The surface this binder covers is a mostly greasy patch on a phage minor tail protein, with a few charged and polar residues around its rim. The patch combines strands, helices and the loops between them, and the binder is a 73-residue helical miniprotein that lies across it. Everything below comes from modelled complexes and computed interface scores. Nobody measured an affinity, so "stronger" and "weaker" are predictions throughout.

Target, a minor tail protein from Caudoviricetes (the tailed phages), possibly one domain of it: MTTSEPVNVVWGVQWEVFVMPETFAESLPVAPAPMSDEPTDEEREAWQSYLEANAAFEAQMLTLTGDEDNWSPTVSVMDEESARQTLPMLREANAGNPFNRNFQLVQAVEPVWTVVEA

Starting binder: MKKRLIIKLHMFLQYKLDRGPESGRKAVERLLKELRKEMDDEEFEEAKGYVERAIKTGDKFLAFEMFAEFLKR

This is the structural model for those sequences.
């Protein structure tokens, strides 16, 4: 038991962020050229198709949050007081946000390197 | 409309930060152009500056923090 020795502790907030699969990310629809002052039927149809594709992309993004393979943990390191203060703010800001989840207060003991061989 | 753009911009920014400098670059650029149409000059420069700083530093918390700020508006 080494309770009297100094220990370097780092604190932080950990959460999971949704990260799109590459092939899905690459499928982001590209907007057509801006419409002319008197749009043709072709111009209007292209824009309508883009709006529909974009809505489908956004719906699929939400569906993909159901696959656990698409979630990546991340940690923001800060001192204990800051982490404790920040955590509830992040939870509140993300209430109902499907792309960030599982906000937690975390800590870790930093390793101490000891020379073994000079 | 603006909210949906901000969400997509955030998702592509996180994707880019996770995958590397060329991933998502064009998507982020295109989404910023669309967002430009939904903001006044001052608000847009703030958003653009935030995105640029997150990319330069690789700071995922900065990307997330500014996203949360813009969604409250």
């Amino acid at each position: 038991m080494t309770t009297s020795e100094p220990v370097n502790v780092v604190w932080g907030v950990q959460w999971e962020v949704f990260v799109m699969p590459e092939t899905f990310a690459e499928s982001l629809p590209v907007a057509p050229a801006p419409m002319s002052d008197e749009p043709t039927d072709e111009e209007r149809e292209a824009w309508q198709s883009y709006l529909e594709a974009n809505a489908a992309f956004e719906a699929q993004m939400l569906t993909l949050t159901g696959d656990e393979d698409n979630w990546s943990p991340t940690v923001s390191v800060m001192d204990e007081e800051s982490a404790r203060q920040t955590l509830p703010m992040l939870r509140e800001a993300n209430a109902g946000n499907p792309f960030n989840r599982n906000f937690q207060l975390v800590q870790a003991v930093e390793p101490v390197w000891t020379v073994v061989e000079a | 409309m603006k909210k949906r753009l901000i969400i997509k911009l955030h998702m592509f920014l996180q994707y880019k930060l996770d995958r590397g400098p060329e991933s998502g670059r064009k998507a982020v650029e295109r989404l910023l152009k669309e967002l430009r149409k939904e903001m006044d000059d001052e608000e847009f420069e703030e958003a653009k500056g935030y995105v640029e700083r997150a990319i330069k530093t690789g700071d995922k918390f900065l990307a997330f923090e500014m996203f949360a700020e813009f969604l409250k508006r």

Residues are numbered along each chain as shown. In the starting model, two binder helices did most of the work. On helix 1, F12 sat among the target's M20, A25, L28 and F57, M11 met F18, M61 and F99, and Y15 covered M20, E22 and A25. K8 and R4 paired with the target's E58, and R19 with its E22. On helix 4, F61 and F64 filled the area around the target's W15 and L90. Helix 2 added a hydrogen bond from E34 to the target's Y50. Each mutant below carries one change and is compared with the best design so far.

Mutant 1: F61E

F61E, binder against the target: a predicted regression from the running best. F61 is on helix 4, where its ring lay against the target's W15, S76 and L90. E61 kept only the S76 contact, and E34's hydrogen bond to the target's Y50, over on helix 2, also disappeared. The likely reason is that a charged side chain is a poor replacement for an aromatic ring beside W15 and L90. F61 stayed in the best design so far.

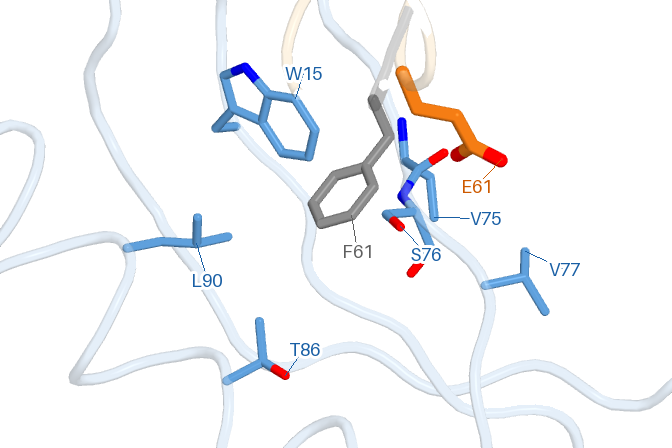
Close-up of F61E, with the old side chain in gray, the new one in orange and target residues including W15, S76 and L90 in blue. The close-ups each come from a single predicted structure, whose polar contacts are dashed; the text follows the consensus of the predictions, so the two can differ.

Mutant 2: F67W

F67W was predicted to be highly beneficial for binding the target, relative to the running best. Position 67 is further along helix 4, near the target's 97–100 loop. F67 had only grazed N97 and N100, whereas W67 sat firmly against N97, P98 and F99. Elsewhere, R4 now lay against the target's E58, and Q14 gained hydrogen bonds to N100 and to the backbone of F18. The larger aromatic surface probably helped by covering more of the loop. This change was carried forward, so W67 was part of the best design so far from here on.

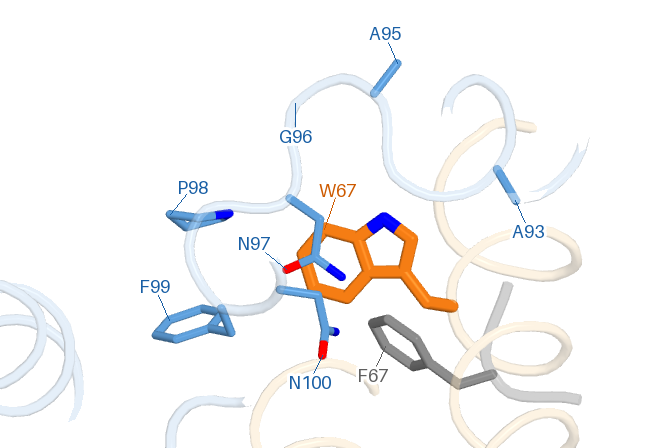
Close-up of F67W, with target residues including N97, P98 and F99.

Mutant 3: F12Y

Following F12Y, this binder was predicted to bind the target about as strongly as before. F12, on helix 1, sat in a greasy pocket made by the target's M20, A25, L28 and F57. Y12 touched the same four residues and added a hydrogen bond to the backbone of A25. Keeping the aromatic ring probably preserved most of what mattered, and the extra bond brought no clear predicted gain. The best design so far kept F12.

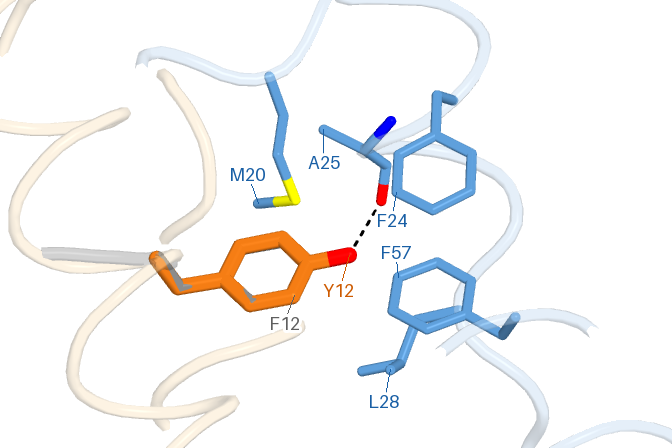
Close-up of F12Y, with target residues including M20, A25, L28 and F57.

Mutant 4: H10Y

On the matter of H10Y, predicted binding suffered. H10, on helix 1, had only light contact with the target's N97 and N100. Y10 made a hydrogen bond to N100, and D18 picked up one to the target's S72. Against that, R4 no longer lay against E58, M11 lost M20, and Q14 lost its bond to the backbone of F18. One inference is that the bulkier tyrosine disturbed its neighbors by more than its new bond was worth. H10 stayed.

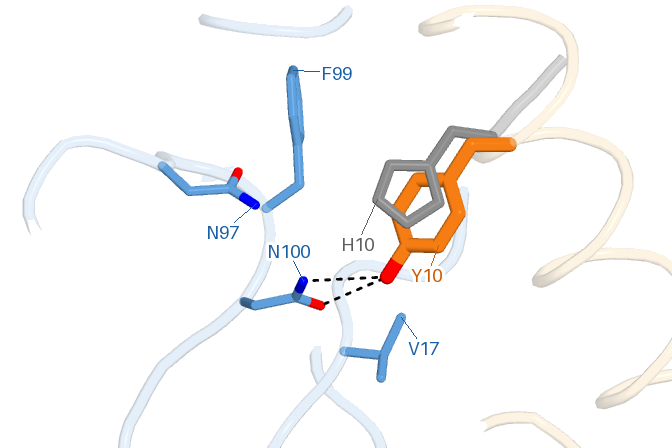
Close-up of H10Y, with target residues including N97, F99 and N100.

Mutant 5: R19K

Relative to the running best, R19K made the binder a roughly equivalent predicted binder of the target. R19, toward the end of helix 1, formed a salt bridge with the target's E22. K19 lost it and only brushed V19 and M20. Since the charge was the same and the score hardly moved, that salt bridge probably contributed little to the prediction. The best design so far kept R19.

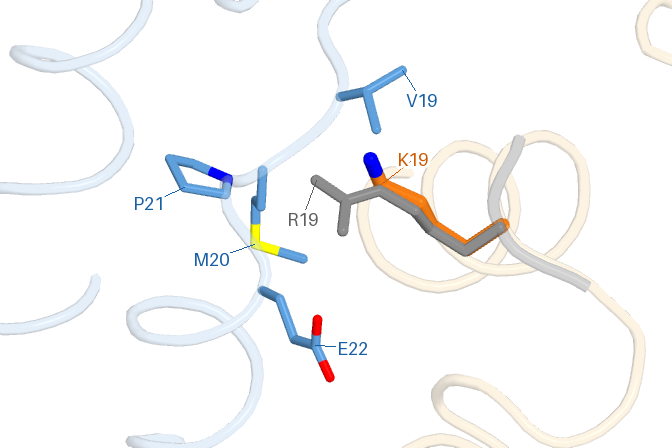
Close-up of R19K, with target residues V19, M20, P21 and E22.

Mutant 6: K8R

K8R, binder against the target: a large predicted regression from the running best. K8, on helix 1, hydrogen-bonded to the target's N54, paired with E58 and lay against F57 and E58. R8 kept the salt bridge and the N54 bond, added a bond to N54's backbone and touched L28, but no longer rested on F57 or E58. On helix 4, K60 lost its contacts with W15 and T74, and A68 lost A93. Positive charge alone evidently wasn't enough, and arginine's larger head group may have fitted this spot poorly. K8 stayed.

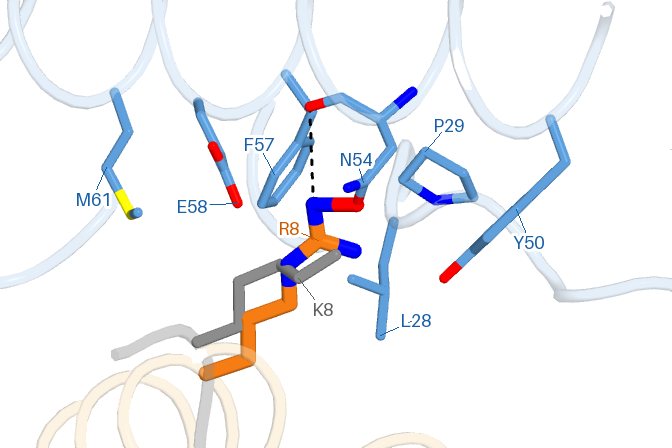
Close-up of K8R, with target residues including L28, N54, F57 and E58.

Mutant 7: D18E

D18E was predicted to be roughly neutral for binding the target, relative to the running best. D18 is on helix 1 and lay against the target's V19. E18 did the same and reached a hydrogen bond to S72, while K60 lost its contact with W15. The negative charge was unchanged, which may be why the score barely moved. The best design so far kept D18.

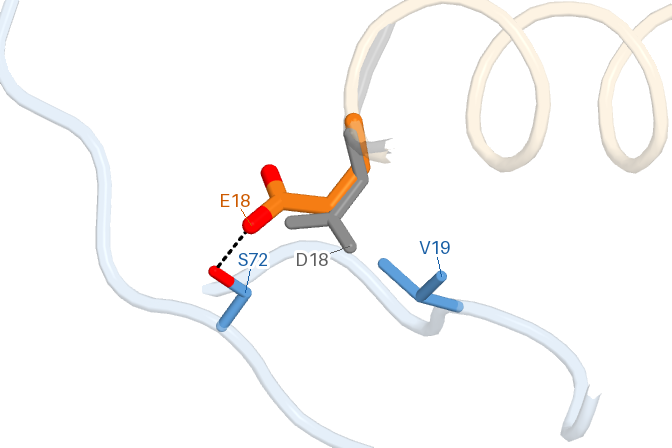
Close-up of D18E, with target residues V19 and S72.

Mutant 8: F12M

Following F12M, this binder was predicted to bind the target much more weakly. This was the same helix 1 pocket as in F12Y. M12 still met the target's M20, A25 and L28 but lost F57. Both Q14 hydrogen bonds, to N100 and to the backbone of F18, went too, as did K60's contact with W15. Methionine is greasy but has no ring, so taken with the F12Y result, the pocket seems to favor an aromatic side chain. F12 stayed.

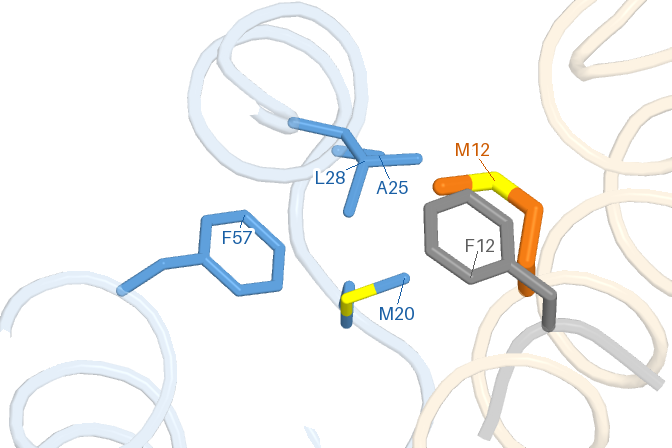
Close-up of F12M, with target residues M20, A25, L28 and F57.

Mutant 9: Y15H

On the matter of Y15H, predicted binding suffered badly. Y15, on helix 1, covered the target's M20, E22 and A25. H15 touched all three as well, and added hydrogen bonds to E22 and to the backbone of M20. The binder's S23 also gained a bond to E22. The losses were elsewhere: K8 from F57, M11 from M20 and K60 from W15. The local contacts don't explain so large a drop, though histidine's smaller, more polar ring may be a poorer cover for M20 and A25. Y15 stayed.

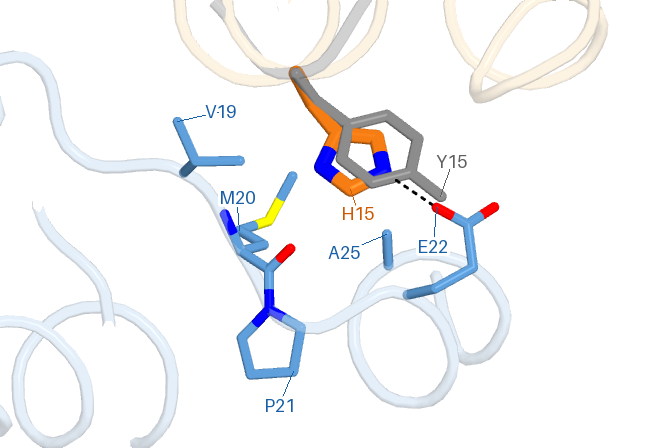
Close-up of Y15H, with target residues including M20, E22 and A25.

Mutant 10: W67H

Relative to the running best, W67H made the binder a much poorer predicted binder of the target. It replaced the helix 4 tryptophan that had come in with F67W. W67 covered the target's N97, P98 and F99, while H67 had only a light touch on N97. Q14's bond to N100 and K60's contacts with W15 and T74 were lost as well. Histidine is aromatic too, so the likely shortfall is in size and greasy surface. W67 stayed.

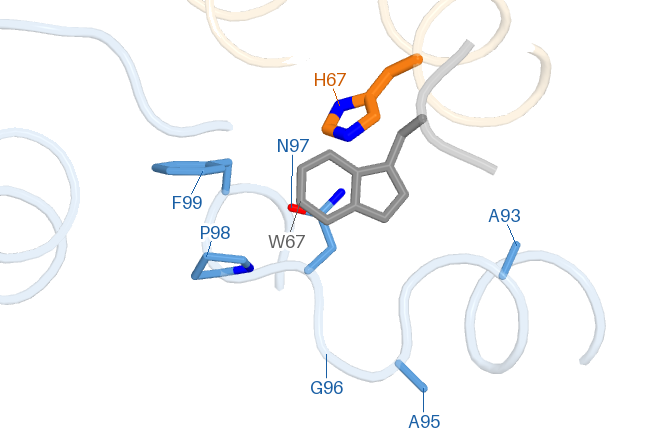
Close-up of W67H, with target residues including N97, P98 and F99.

Mutant 11: A68L

A68L, binder against the target: a predicted regression from the running best. A68, on helix 4, sat against the target's A93, and L68 did too. The recorded losses were at a distance: Q14's bond to N100, and K60's contacts with W15 and T74. A plausible reading is that there was little room here for a bigger side chain, but the contact at A93 doesn't show it directly. A68 stayed.

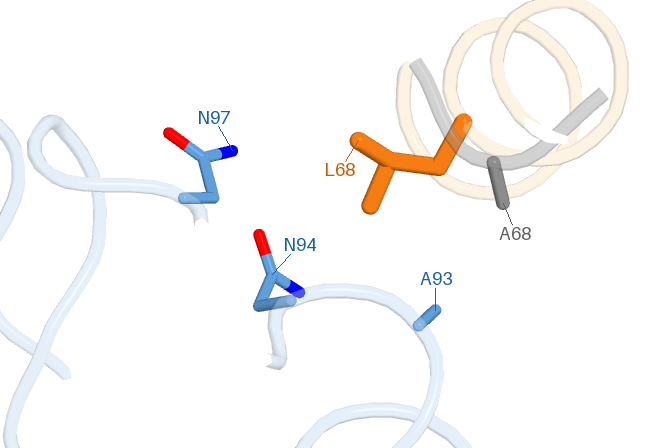
Close-up of A68L, with target residues A93, N94 and N97.

Mutant 12: K60R

K60R was predicted to be roughly neutral for binding the target, relative to the running best. K60, at the start of the helix 4 contacts, lay against the target's W15 and T74 and hydrogen-bonded to T74. R60 kept W15 and lost T74. Both side chains are long and positively charged, which probably made the swap easy to absorb. The best design so far kept K60.

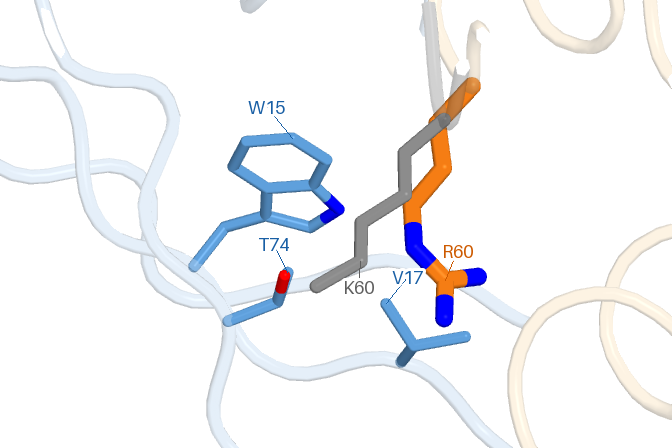
Close-up of K60R, with target residues W15, V17 and T74.

Mutant 13: Q14N

Following Q14N, this binder was predicted to bind the target more weakly. Q14, on helix 1, lay against the target's V17 and hydrogen-bonded to N100 and to the backbone of F18. N14 kept only V17. D18 gained a bond to S72, but K60 lost W15 and T74, and F61 lost S76. Asparagine has the same amide on a shorter side chain, so it probably couldn't reach both partners. Q14 stayed.

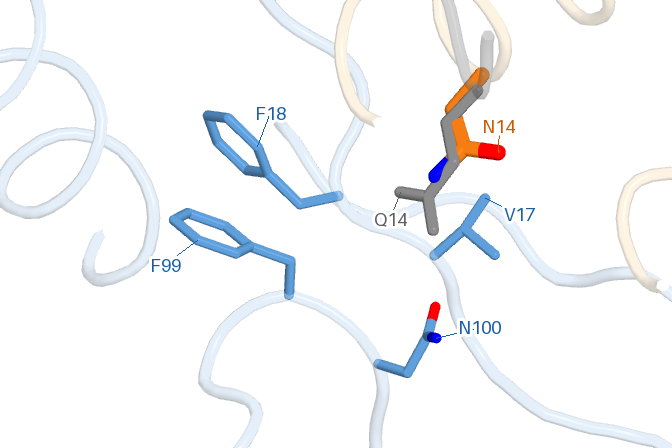
Close-up of Q14N, with target residues V17, F18, F99 and N100.

Mutant 14: L31K

On the matter of L31K, predicted binding suffered badly. L31, on helix 2, rested against the target's L28. With K31, the modelling gave no complex reliable enough to read contacts from, so there is no new interface to describe. Putting a charge where leucine had met leucine is the likely problem. L31 stayed.

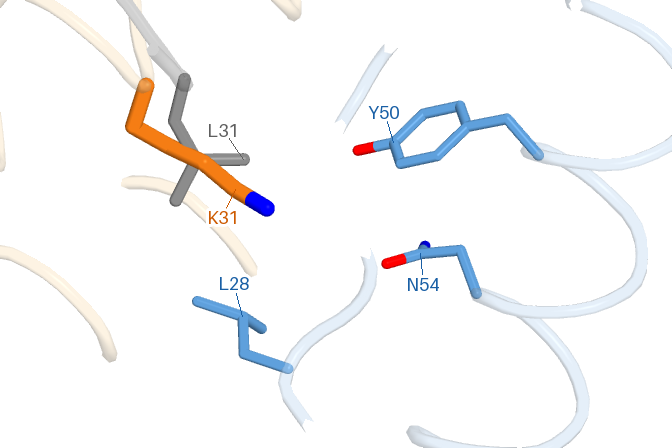
Close-up of L31K, with target residues L28, Y50 and N54.

Mutant 15: L31E

Relative to the running best, L31E made the binder a much poorer predicted binder of the target. It was the same helix 2 position facing the target's L28, now with a negative charge. Again the model of the complex was too uncertain to interpret. Since both signs of charge fared badly, the trouble is probably charge itself beside L28. L31 stayed.

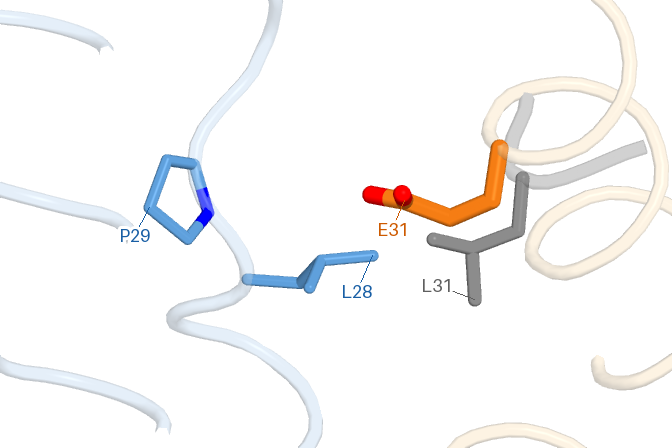
Close-up of L31E, with the variant laid onto the earlier design's pose and target residues L28 and P29 shown.

Mutant 16: D18M

D18M, binder against the target: a predicted improvement on the running best. D18, on helix 1, had touched only the target's V19. M18 reached V17, V19 and T74. M11 lost M20 and K60 lost its bond to T74, but the balance was still favorable. A greasy side chain probably suits the two valines better than a charged one, which fits with D18E having changed little. This change was carried forward, so the best design so far now had both W67 and M18.

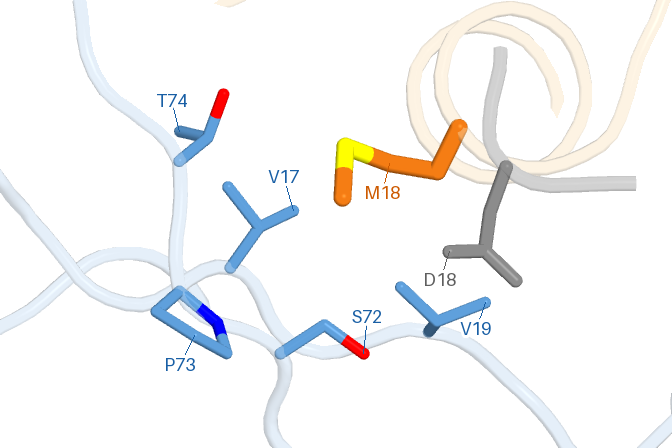
Close-up of D18M, with target residues including V17, V19 and T74.

Mutant 17: E34M

E34M was predicted to be roughly neutral for binding the target, relative to the running best. E34, on helix 2, hydrogen-bonded to the target's Y50. M34 gave that up and lay against A31 and Y50 instead, while Q14 lost a bond to the backbone of F99. Greasy contact may have made up for the lost hydrogen bond. The best design so far kept E34.

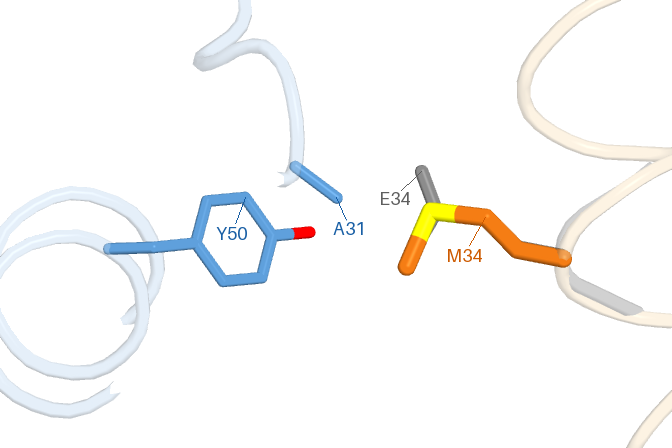
Close-up of E34M, with target residues A31 and Y50.

Mutant 18: E34D

Following E34D, this binder was predicted to bind the target about as strongly as before. D34 kept the charge on a shorter side chain, lost the bond to the target's Y50 and only skimmed A31 and Y50. Q14 again lost its bond to the backbone of F99. With both replacements scoring level, the Y50 bond probably adds little to the prediction. E34 stayed.

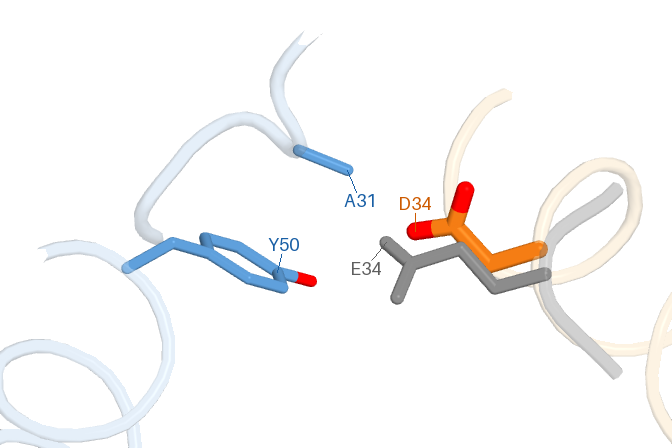
Close-up of E34D, with target residues A31 and Y50.

Where the design ended up

The best design overall was the starting binder with F67W and D18M, and it was predicted to bind far more strongly than the start. Its modelled interface was a confident one.

Final binder: MKKRLIIKLHMFLQYKLMRGPESGRKAVERLLKELRKEMDDEEFEEAKGYVERAIKTGDKFLAFEMWAEFLKR

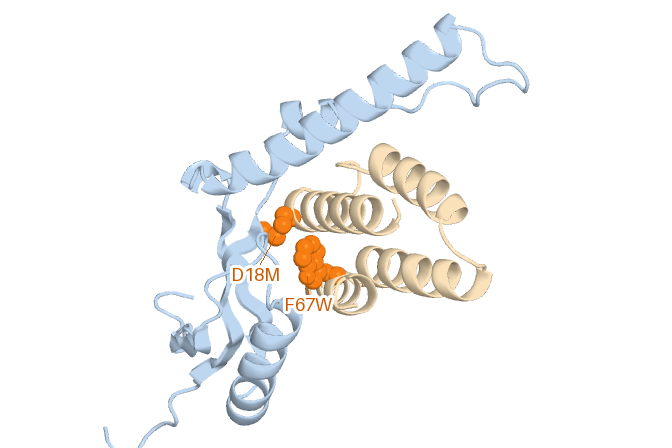
The whole final complex, with the target in pale blue, the binder in pale orange and the side chains that differ from the start as orange spheres.

What this target wants from a binder

The predictions favor greasy and aromatic side chains over the middle of the patch. Position 12 wants an aromatic ring in the pocket of M20, A25, L28 and F57: tyrosine did as well as phenylalanine there, and methionine did not. Position 67 wants a large aromatic against N97, P98 and F99, with tryptophan ahead of phenylalanine and histidine well behind tryptophan. Position 61 favored phenylalanine over glutamate near W15 and L90, and position 31 favored leucine over either charge beside L28. At position 18, methionine beat aspartate next to V17 and V19, and glutamate was no better than aspartate.

Some polar positions were particular too. Lysine at 8, close to N54 and E58, was strongly preferred to arginine, even though arginine kept the salt bridge. Glutamine at 14 was preferred to the shorter asparagine. Tyrosine at 15, histidine at 10 and alanine at 68 each beat the one replacement tried, though the contacts explain those results less well.

Other positions were forgiving. Lysine or arginine served at 19 and 60, and glutamate, aspartate or methionine at 34, so the hydrogen bonds and salt bridge lost there seem to matter little to the prediction.

The things to avoid, then, are charges facing the greasy patch, small or polar replacements for the large aromatics, and the assumption that one more hydrogen bond means a better binder. H10Y, K8R and Y15H all gained hydrogen bonds and were still predicted to bind worse.